# Nanobody mutants against a DUF1905 protein

The target is a DUF1905 domain-containing protein from Acinetobacter.

Target sequence: MIDNERQFSVESTVQRYSGAGGWHYVIVPKKQAMEIKNYLLQRQSWGLISVTVTVGQSVWKTSIFPDKQSEGYLLPLKAEIRNKEKIYLGDSILFSIALSV

Starting nanobody, numbered sequentially along the chain: QVQLQESGGGLVQAGGSLRLSCAASGRTLENYAMGWYRQAPGKEREFVATIFPLGSTNYADSVKGRFTISRDNAKNTVYLQMNSLKPEDTAVYYCAAKSIEAIINGRVTEDSFGYWGQGTQVTVSS

Predicted complex (target, then binder):
Amino acid sequence: MIDNERQFSVESTVQRYSGAGGWHYVIVPKKQAMEIKNYLLQRQSWGLISVTVTVGQSVWKTSIFPDKQSEGYLLPLKAEIRNKEKIYLGDSILFSIALSV
Amino acid sequence: QVQLQESGGGLVQAGGSLRLSCAASGRTLENYAMGWYRQAPGKEREFVATIFPLGSTNYADSVKGRFTISRDNAKNTVYLQMNSLKPEDTAVYYCAAKSIEAIINGRVTEDSFGYWGQGTQVTVSS
Repeated sequence: MIDNERQFSVESTVQRYSGAGGWHYVIVPKKQAMEIKNYLLQRQSWGLISVTVTVGQSVWKTSIFPDKQSEGYLLPLKAEIRNKEKIYLGDSILFSIALSV
Repeated sequence: QVQLQESGGGLVQAGGSLRLSCAASGRTLENYAMGWYRQAPGKEREFVATIFPLGSTNYADSVKGRFTISRDNAKNTVYLQMNSLKPEDTAVYYCAAKSIEAIINGRVTEDSFGYWGQGTQVTVSS
């Protein structure tokens, strides 16, 4: 059990970046993104924020980074996770993000 | 492999402007975070700015409002527009690139450690 008070639950629609290689992602909306920034948990030299993500039965460590259009954060969804959890483009999914202590 | 070459440095008076360029070769950097770091004599290398895929940016507090990072994916080039330059901006400026492939697909590669250019000198006189 994770005893972490810095956990955020988000529901967001799976989108696809059609550029080089194409990849899938969801957005952490502006509201939650501002809450994340206010914690000032780690200084990231590149602006990447280390997180642990939970979707369904899957839990993995990754990073999120700023998204200009939404003013939130972008969370890539790697194929391994999408295959295990049966996540497809256009789905609305619920995920949680835990910040490193 | 990726090679980064900076240009556009030089001597400028305080209050002036310079535009740095960083041309990349070897592979397309669309799925890379691209950025600039600087190192003044006797100091540690410090973060200046990053631009991410899809165009979002991050800046050090010391340069916010004065510097603008941008990229031209067609030319595989990243720019740093530096305005309102101060003597404390004097440093060697390094272009850097770091793959986000591990975040996208889980694959850790040699690119995960990033690439650096050779640096270009910027000197701001009072």

All structures and binding effects described here are computed, not measured.

## 1. E30L

What happens when leucine replaces Glu30 in the binder's CDR1 loop? Predicted binding is essentially unchanged, so the starting nanobody remains the working design. Glutamate touches the target's Tyr17 and Ala20, hydrogen-bonding to the tyrosine and the alanine's backbone. Leucine only rests against Ala20, which suggests those bonds add little net benefit.

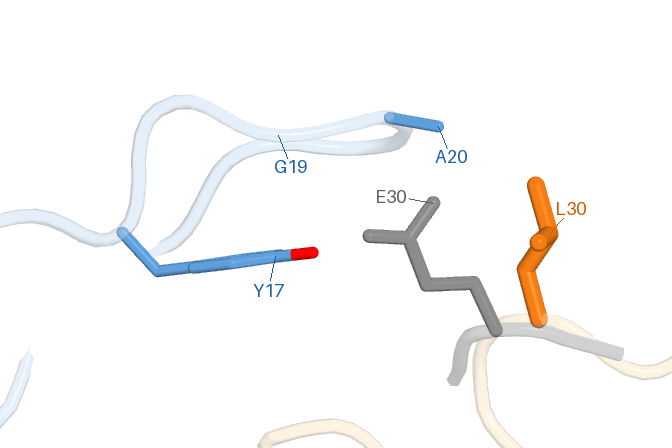
E30L beside target Tyr17, Gly19 and Ala20, with the old side chain gray, the new one orange and target residues blue. These views use one predicted model apiece and draw its polar contacts as dashes; the text follows the consensus of the predictions, so the two can differ.

## 2. T50Y

How does tyrosine fare in place of CDR2's Thr50? Predicted binding is weaker, and threonine stays. Either residue touches target Trp46, but with tyrosine the surrounding contacts shift. Some form, while others vanish, including that between binder Phe52 and target Gly47. The large ring may crowd its neighbors.

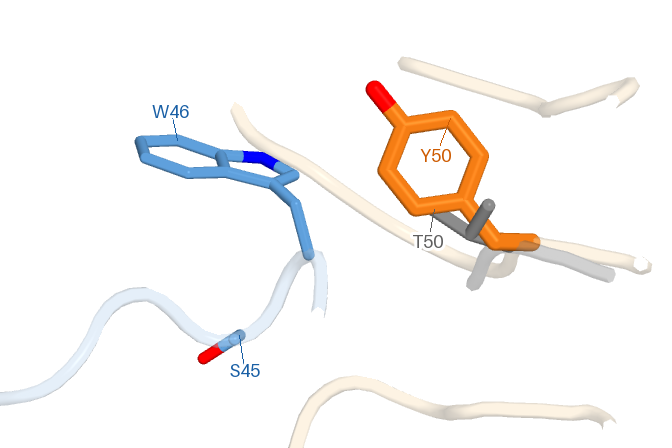
T50Y with target Ser45 and Trp46.

## 3. F52N

What if Phe52 in CDR2 becomes asparagine? The predicted effect is strongly negative, and the mutation is dropped. Phenylalanine lies against the target's Gly47, Leu48, Phe65 and Pro66. The mutant cannot be placed reliably on the target, so its contacts are unknown, but a small polar amide probably suits this nonpolar patch poorly.

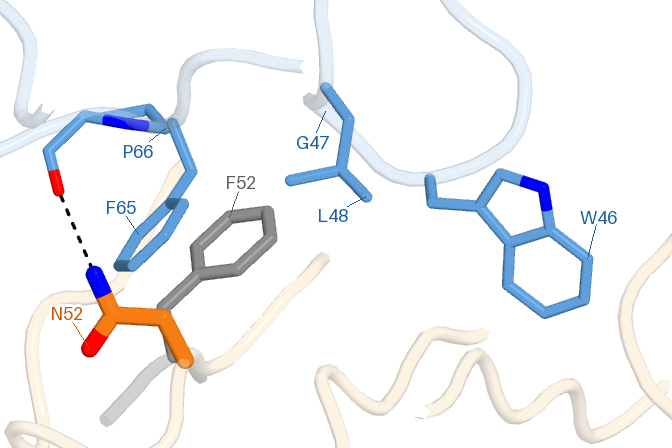
F52N with target Trp46, Gly47, Leu48, Phe65 and Pro66.

## 4. F52M

What does methionine do at the same position? Predicted binding weakens, so Phe52 remains. Of the target patch that the ring covers, methionine reaches only Phe65. It costs less than asparagine, suggesting that nonpolar character helps but a broad, flat ring fits best.

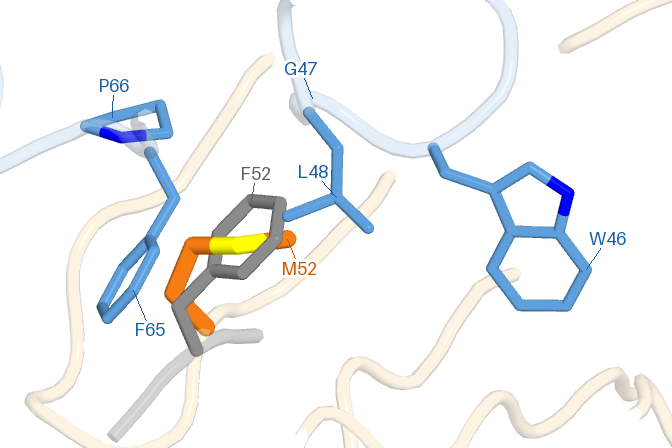
F52M with target Trp46, Gly47, Leu48, Phe65 and Pro66.

## 5. I104L

Does it matter if Ile104 in CDR3 becomes its isomer, leucine? Predicted binding is stronger, and I104L enters the working design. Isoleucine touches target Trp23, whereas leucine meets Pro76 and Lys78 and hydrogen-bonds through its backbone to target Thr62. Binder Phe47 and Phe113 also gain contact with target Trp46, although binder Ile103 loses some packing. Moving the side chain's branch seems to let the nanobody settle differently.

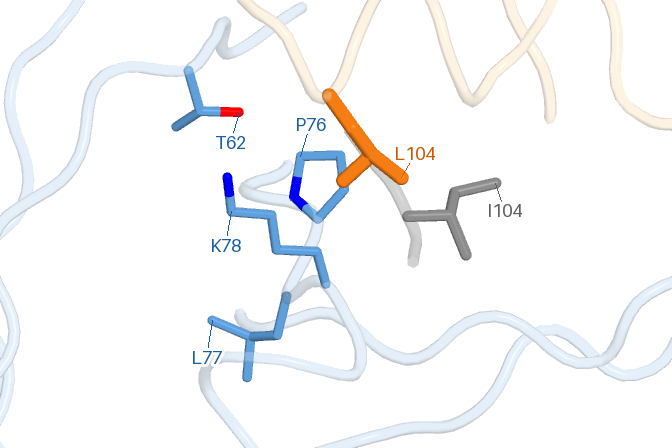
I104L with target Thr62, Pro76, Leu77 and Lys78, the old binder overlaid on the new pose.

## 6. L54I

And the opposite swap, at Leu54 in CDR2? The predicted effect is negative, so leucine is kept. It sits among the target's Tyr17, Tyr25 and Leu74, and isoleucine trades Tyr25 for Trp23. Nearby, CDR1 loses hydrogen bonds to target Ala20 and Trp23, so branching closer to the backbone may disturb that loop's fit.

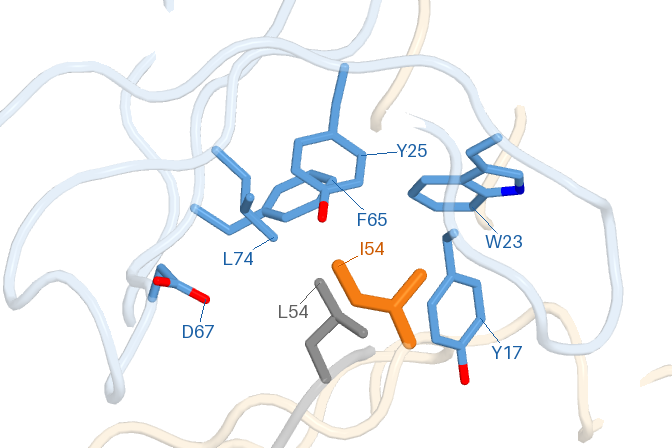
L54I with target Tyr17, Trp23, Tyr25 and Leu74.

## 7. K98L

What follows from replacing CDR3's Lys98 with leucine? The predicted effect is positive, and K98L joins I104L in the working design. Lysine touches target Trp46 and Leu48. Leucine keeps only Trp46, but binder Ile103 gains contacts with target Thr62 and Ser63, and binder Leu104 reaches target Leu77. Removing a charge from nonpolar surroundings plausibly lowers the cost of shedding water.

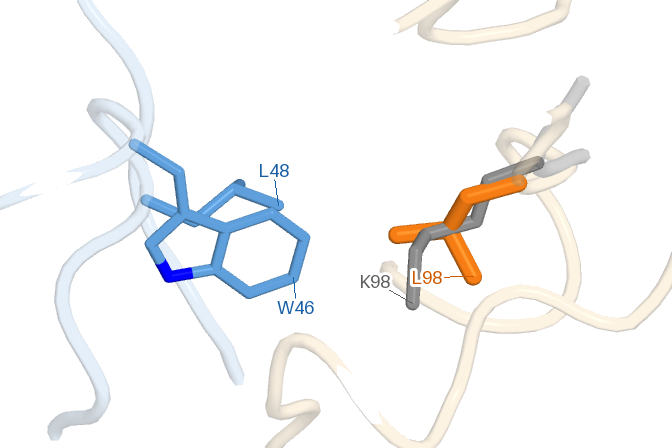
K98L with target Trp46 and Leu48.

## 8. E30F

How does phenylalanine compare with the binder's Glu30? It gives weaker predicted binding and is set aside. The ring leans on target Gly19 and Ala20, giving up glutamate's hydrogen bonds and its contact with Tyr17. Leucine loses those too without penalty, so the likelier cause is the ring's bulk or the accompanying loss of contacts at binder Leu104 and Arg107.

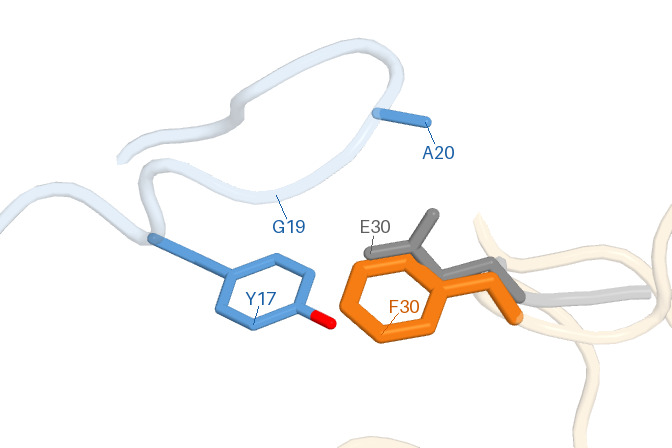
E30F with target Tyr17, Gly19 and Ala20.

## 9. I100M

What if methionine takes the place of Ile100 in CDR3? Predicted binding is weaker, and Ile100 stays. Methionine retains isoleucine's contacts with target Trp23 and Phe65 and adds Pro76, but the side chain of binder Glu30 leaves target Tyr17. The extra reach may not repay the cost of immobilizing a more flexible side chain.

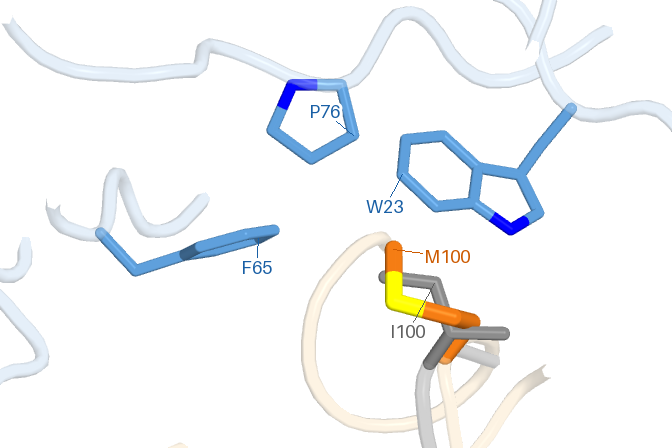
I100M with target Trp23, Phe65 and Pro76.

## 10. G106N

What comes of turning CDR3's Gly106 into asparagine? The predicted effect is negative, so glycine remains. Glycine only grazes target Lys61, Thr62 and Ser63, while asparagine presses against Lys61 and Thr62 and hydrogen-bonds to Ser50 and Ser63. Contacts elsewhere are both gained and lost, leaving the result unexplained. The loop may depend on glycine's backbone freedom.

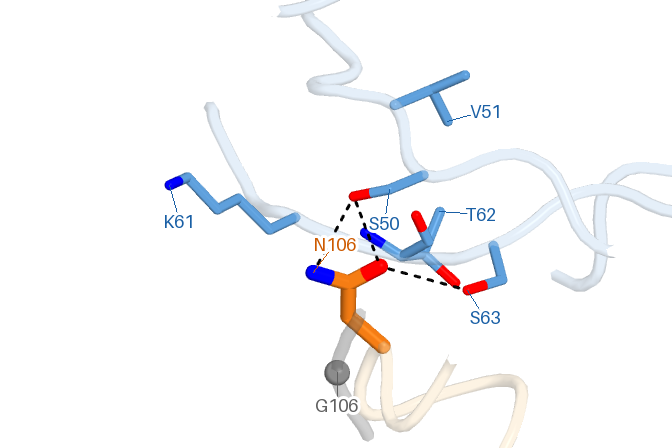
G106N with target Ser50, Val51, Lys61, Thr62 and Ser63.

## 11. N31D

How does aspartate fare in place of Asn31 in CDR1? This mutant has weaker predicted binding and is not kept. Asparagine hydrogen-bonds to target Trp23 and the backbone of Ala20, whereas aspartate bonds only to the backbone of Gly21. Their shapes are similar, but aspartate's charged side chain cannot donate a hydrogen bond, which probably matters here.

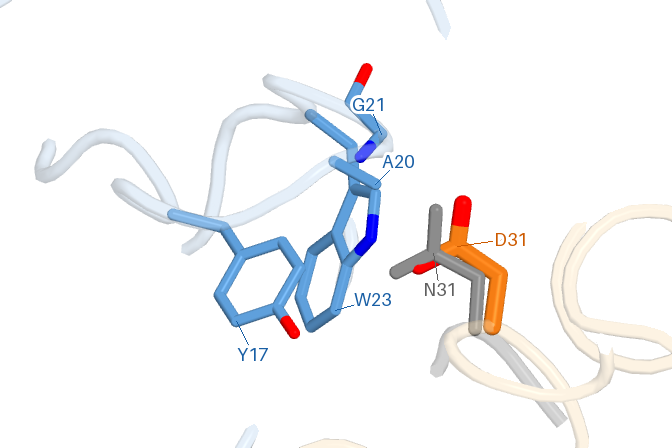
N31D with target Tyr17, Ala20, Gly21 and Trp23.

## 12. R107I

What happens when Arg107 in CDR3 becomes isoleucine? The predicted effect is about neutral, and the working design keeps arginine. Both residues touch target Ser50 and Lys61. Isoleucine adds Thr62 but forfeits hydrogen bonds to Thr52 and the Val51 backbone. It also removes a positive charge beside target Lys61, so relief from repulsion may offset the lost bonds.

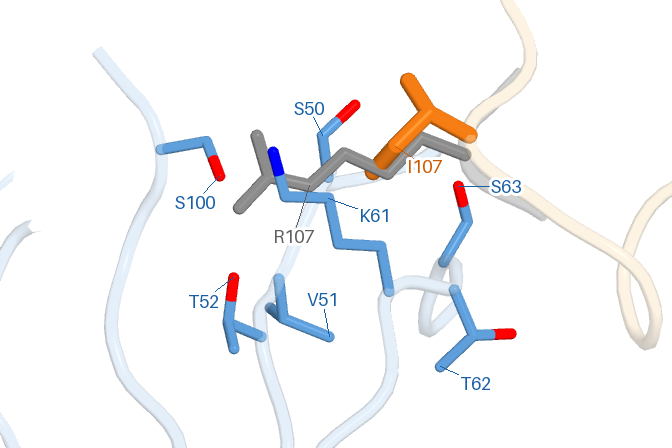
R107I with target Ser50, Val51, Thr52, Lys61 and Thr62.

## 13. N31F

What does phenylalanine do in place of binder Asn31? Predicted binding is much weaker, so asparagine stays. The ring lies against target Tyr17 and Ala20 but cannot make asparagine's hydrogen bonds, and binder Glu30 also loses its bond to Ala20. Together with N31D, this points to a site suited to a small, neutral amide.

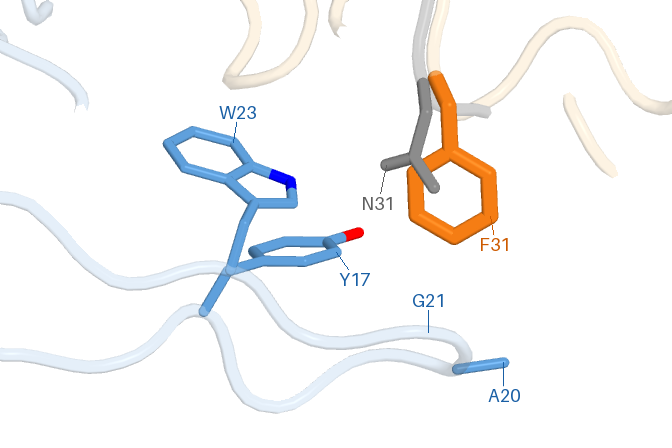
N31F with target Tyr17, Ala20, Gly21 and Trp23.

## 14. S56G

What if Ser56 in CDR2 becomes glycine? Predicted binding is stronger, and S56G is added to the working design. Serine touches target Pro66, Asp67 and Lys68 and hydrogen-bonds to the Pro66 backbone, while glycine hardly reaches them. The contacts do not account for the gain. Perhaps glycine lets the loop adopt a less strained shape.

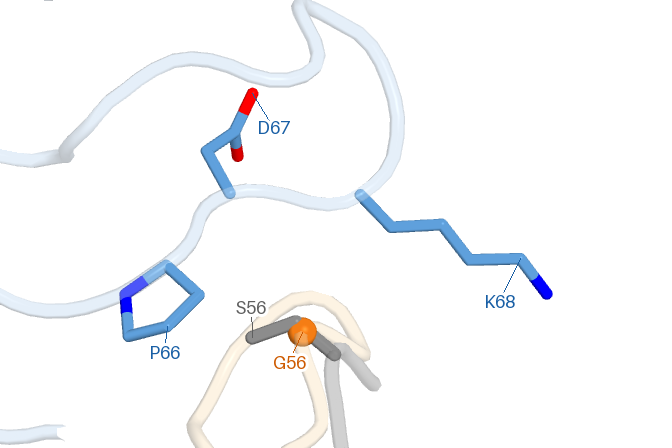
S56G with target Pro66, Asp67 and Lys68.

## 15. P53A

How does alanine compare with Pro53 in CDR2? Its predicted effect is negative, and proline is retained. Proline meets target Trp23 and Phe65, but alanine reaches only Trp23. The proline ring probably both fills the space by these aromatic residues and steadies the loop.

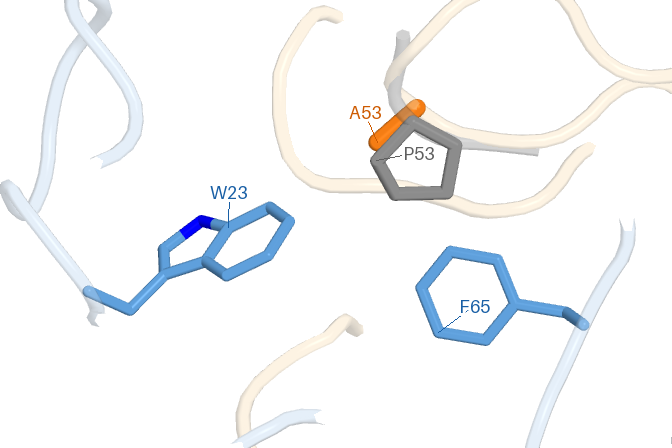
P53A with target Trp23 and Phe65.

## 16. T57M

What does methionine change at Thr57 in CDR2? Predicted binding stays about level, so the mutation is not carried forward. Either residue merely brushes target Pro66, which suggests this side chain has little influence. Binder Arg107 loses its hydrogen bonds to target Val51 and Thr52 at no evident cost.

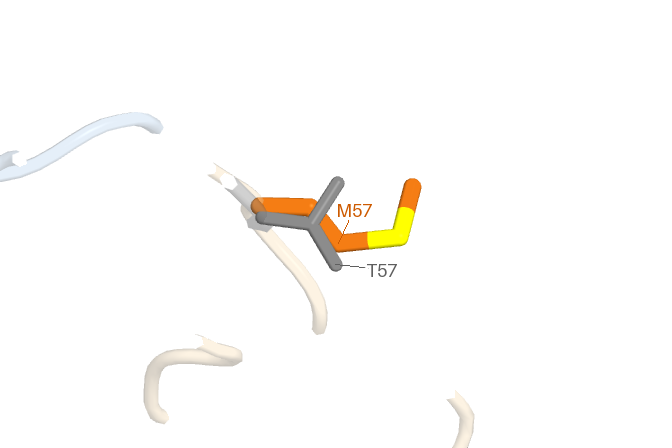
T57M, with no target residue near enough to be drawn.

## The resulting design

The best design carries S56G, K98L and I104L, and its predicted binding is much stronger than the starting nanobody's.

Final sequence: QVQLQESGGGLVQAGGSLRLSCAASGRTLENYAMGWYRQAPGKEREFVATIFPLGGTNYADSVKGRFTISRDNAKNTVYLQMNSLKPEDTAVYYCAALSIEAILNGRVTEDSFGYWGQGTQVTVSS

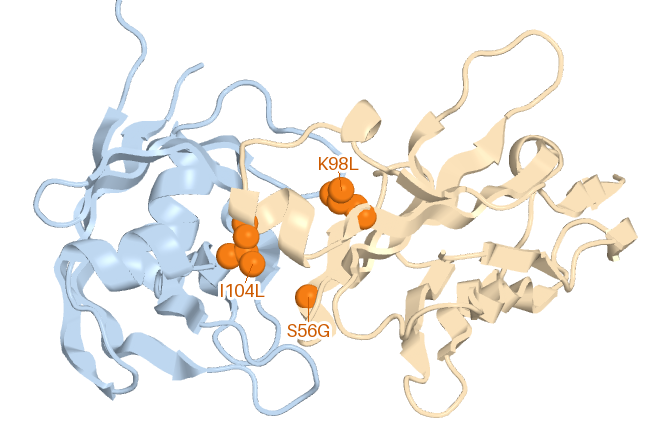
The final complex, with the target pale blue, the binder pale orange and the side chains that differ from the start as orange spheres.

## What this target wants from a binder

The predictions favor closely fitted nonpolar side chains at the center of the interface. The binder's aromatic Phe52 covers target Leu48, Phe65 and Pro66, while binder Pro53, Leu54 and Ile100 gather around target Trp23. Leucine is preferred to lysine at binder position 98, beside target Trp46, and to isoleucine at 104, along target Pro76 to Lys78.

Among the binder's polar residues, the clearest preference is for Asn31, whose amide bonds to target Ala20 and Trp23. Glycine is favored at binder positions 56 and 106, even over residues that make more contacts. Positions 30, 57 and 107 tolerate leucine, methionine and isoleucine, respectively.

The predictions argue against putting aromatic rings at binder positions 30, 31 or 50, placing a negative charge at 31, or removing the rings at 52 and 53. Even the conservative swaps L54I and I100M are disfavored, so side-chain shape appears to matter alongside nonpolar character.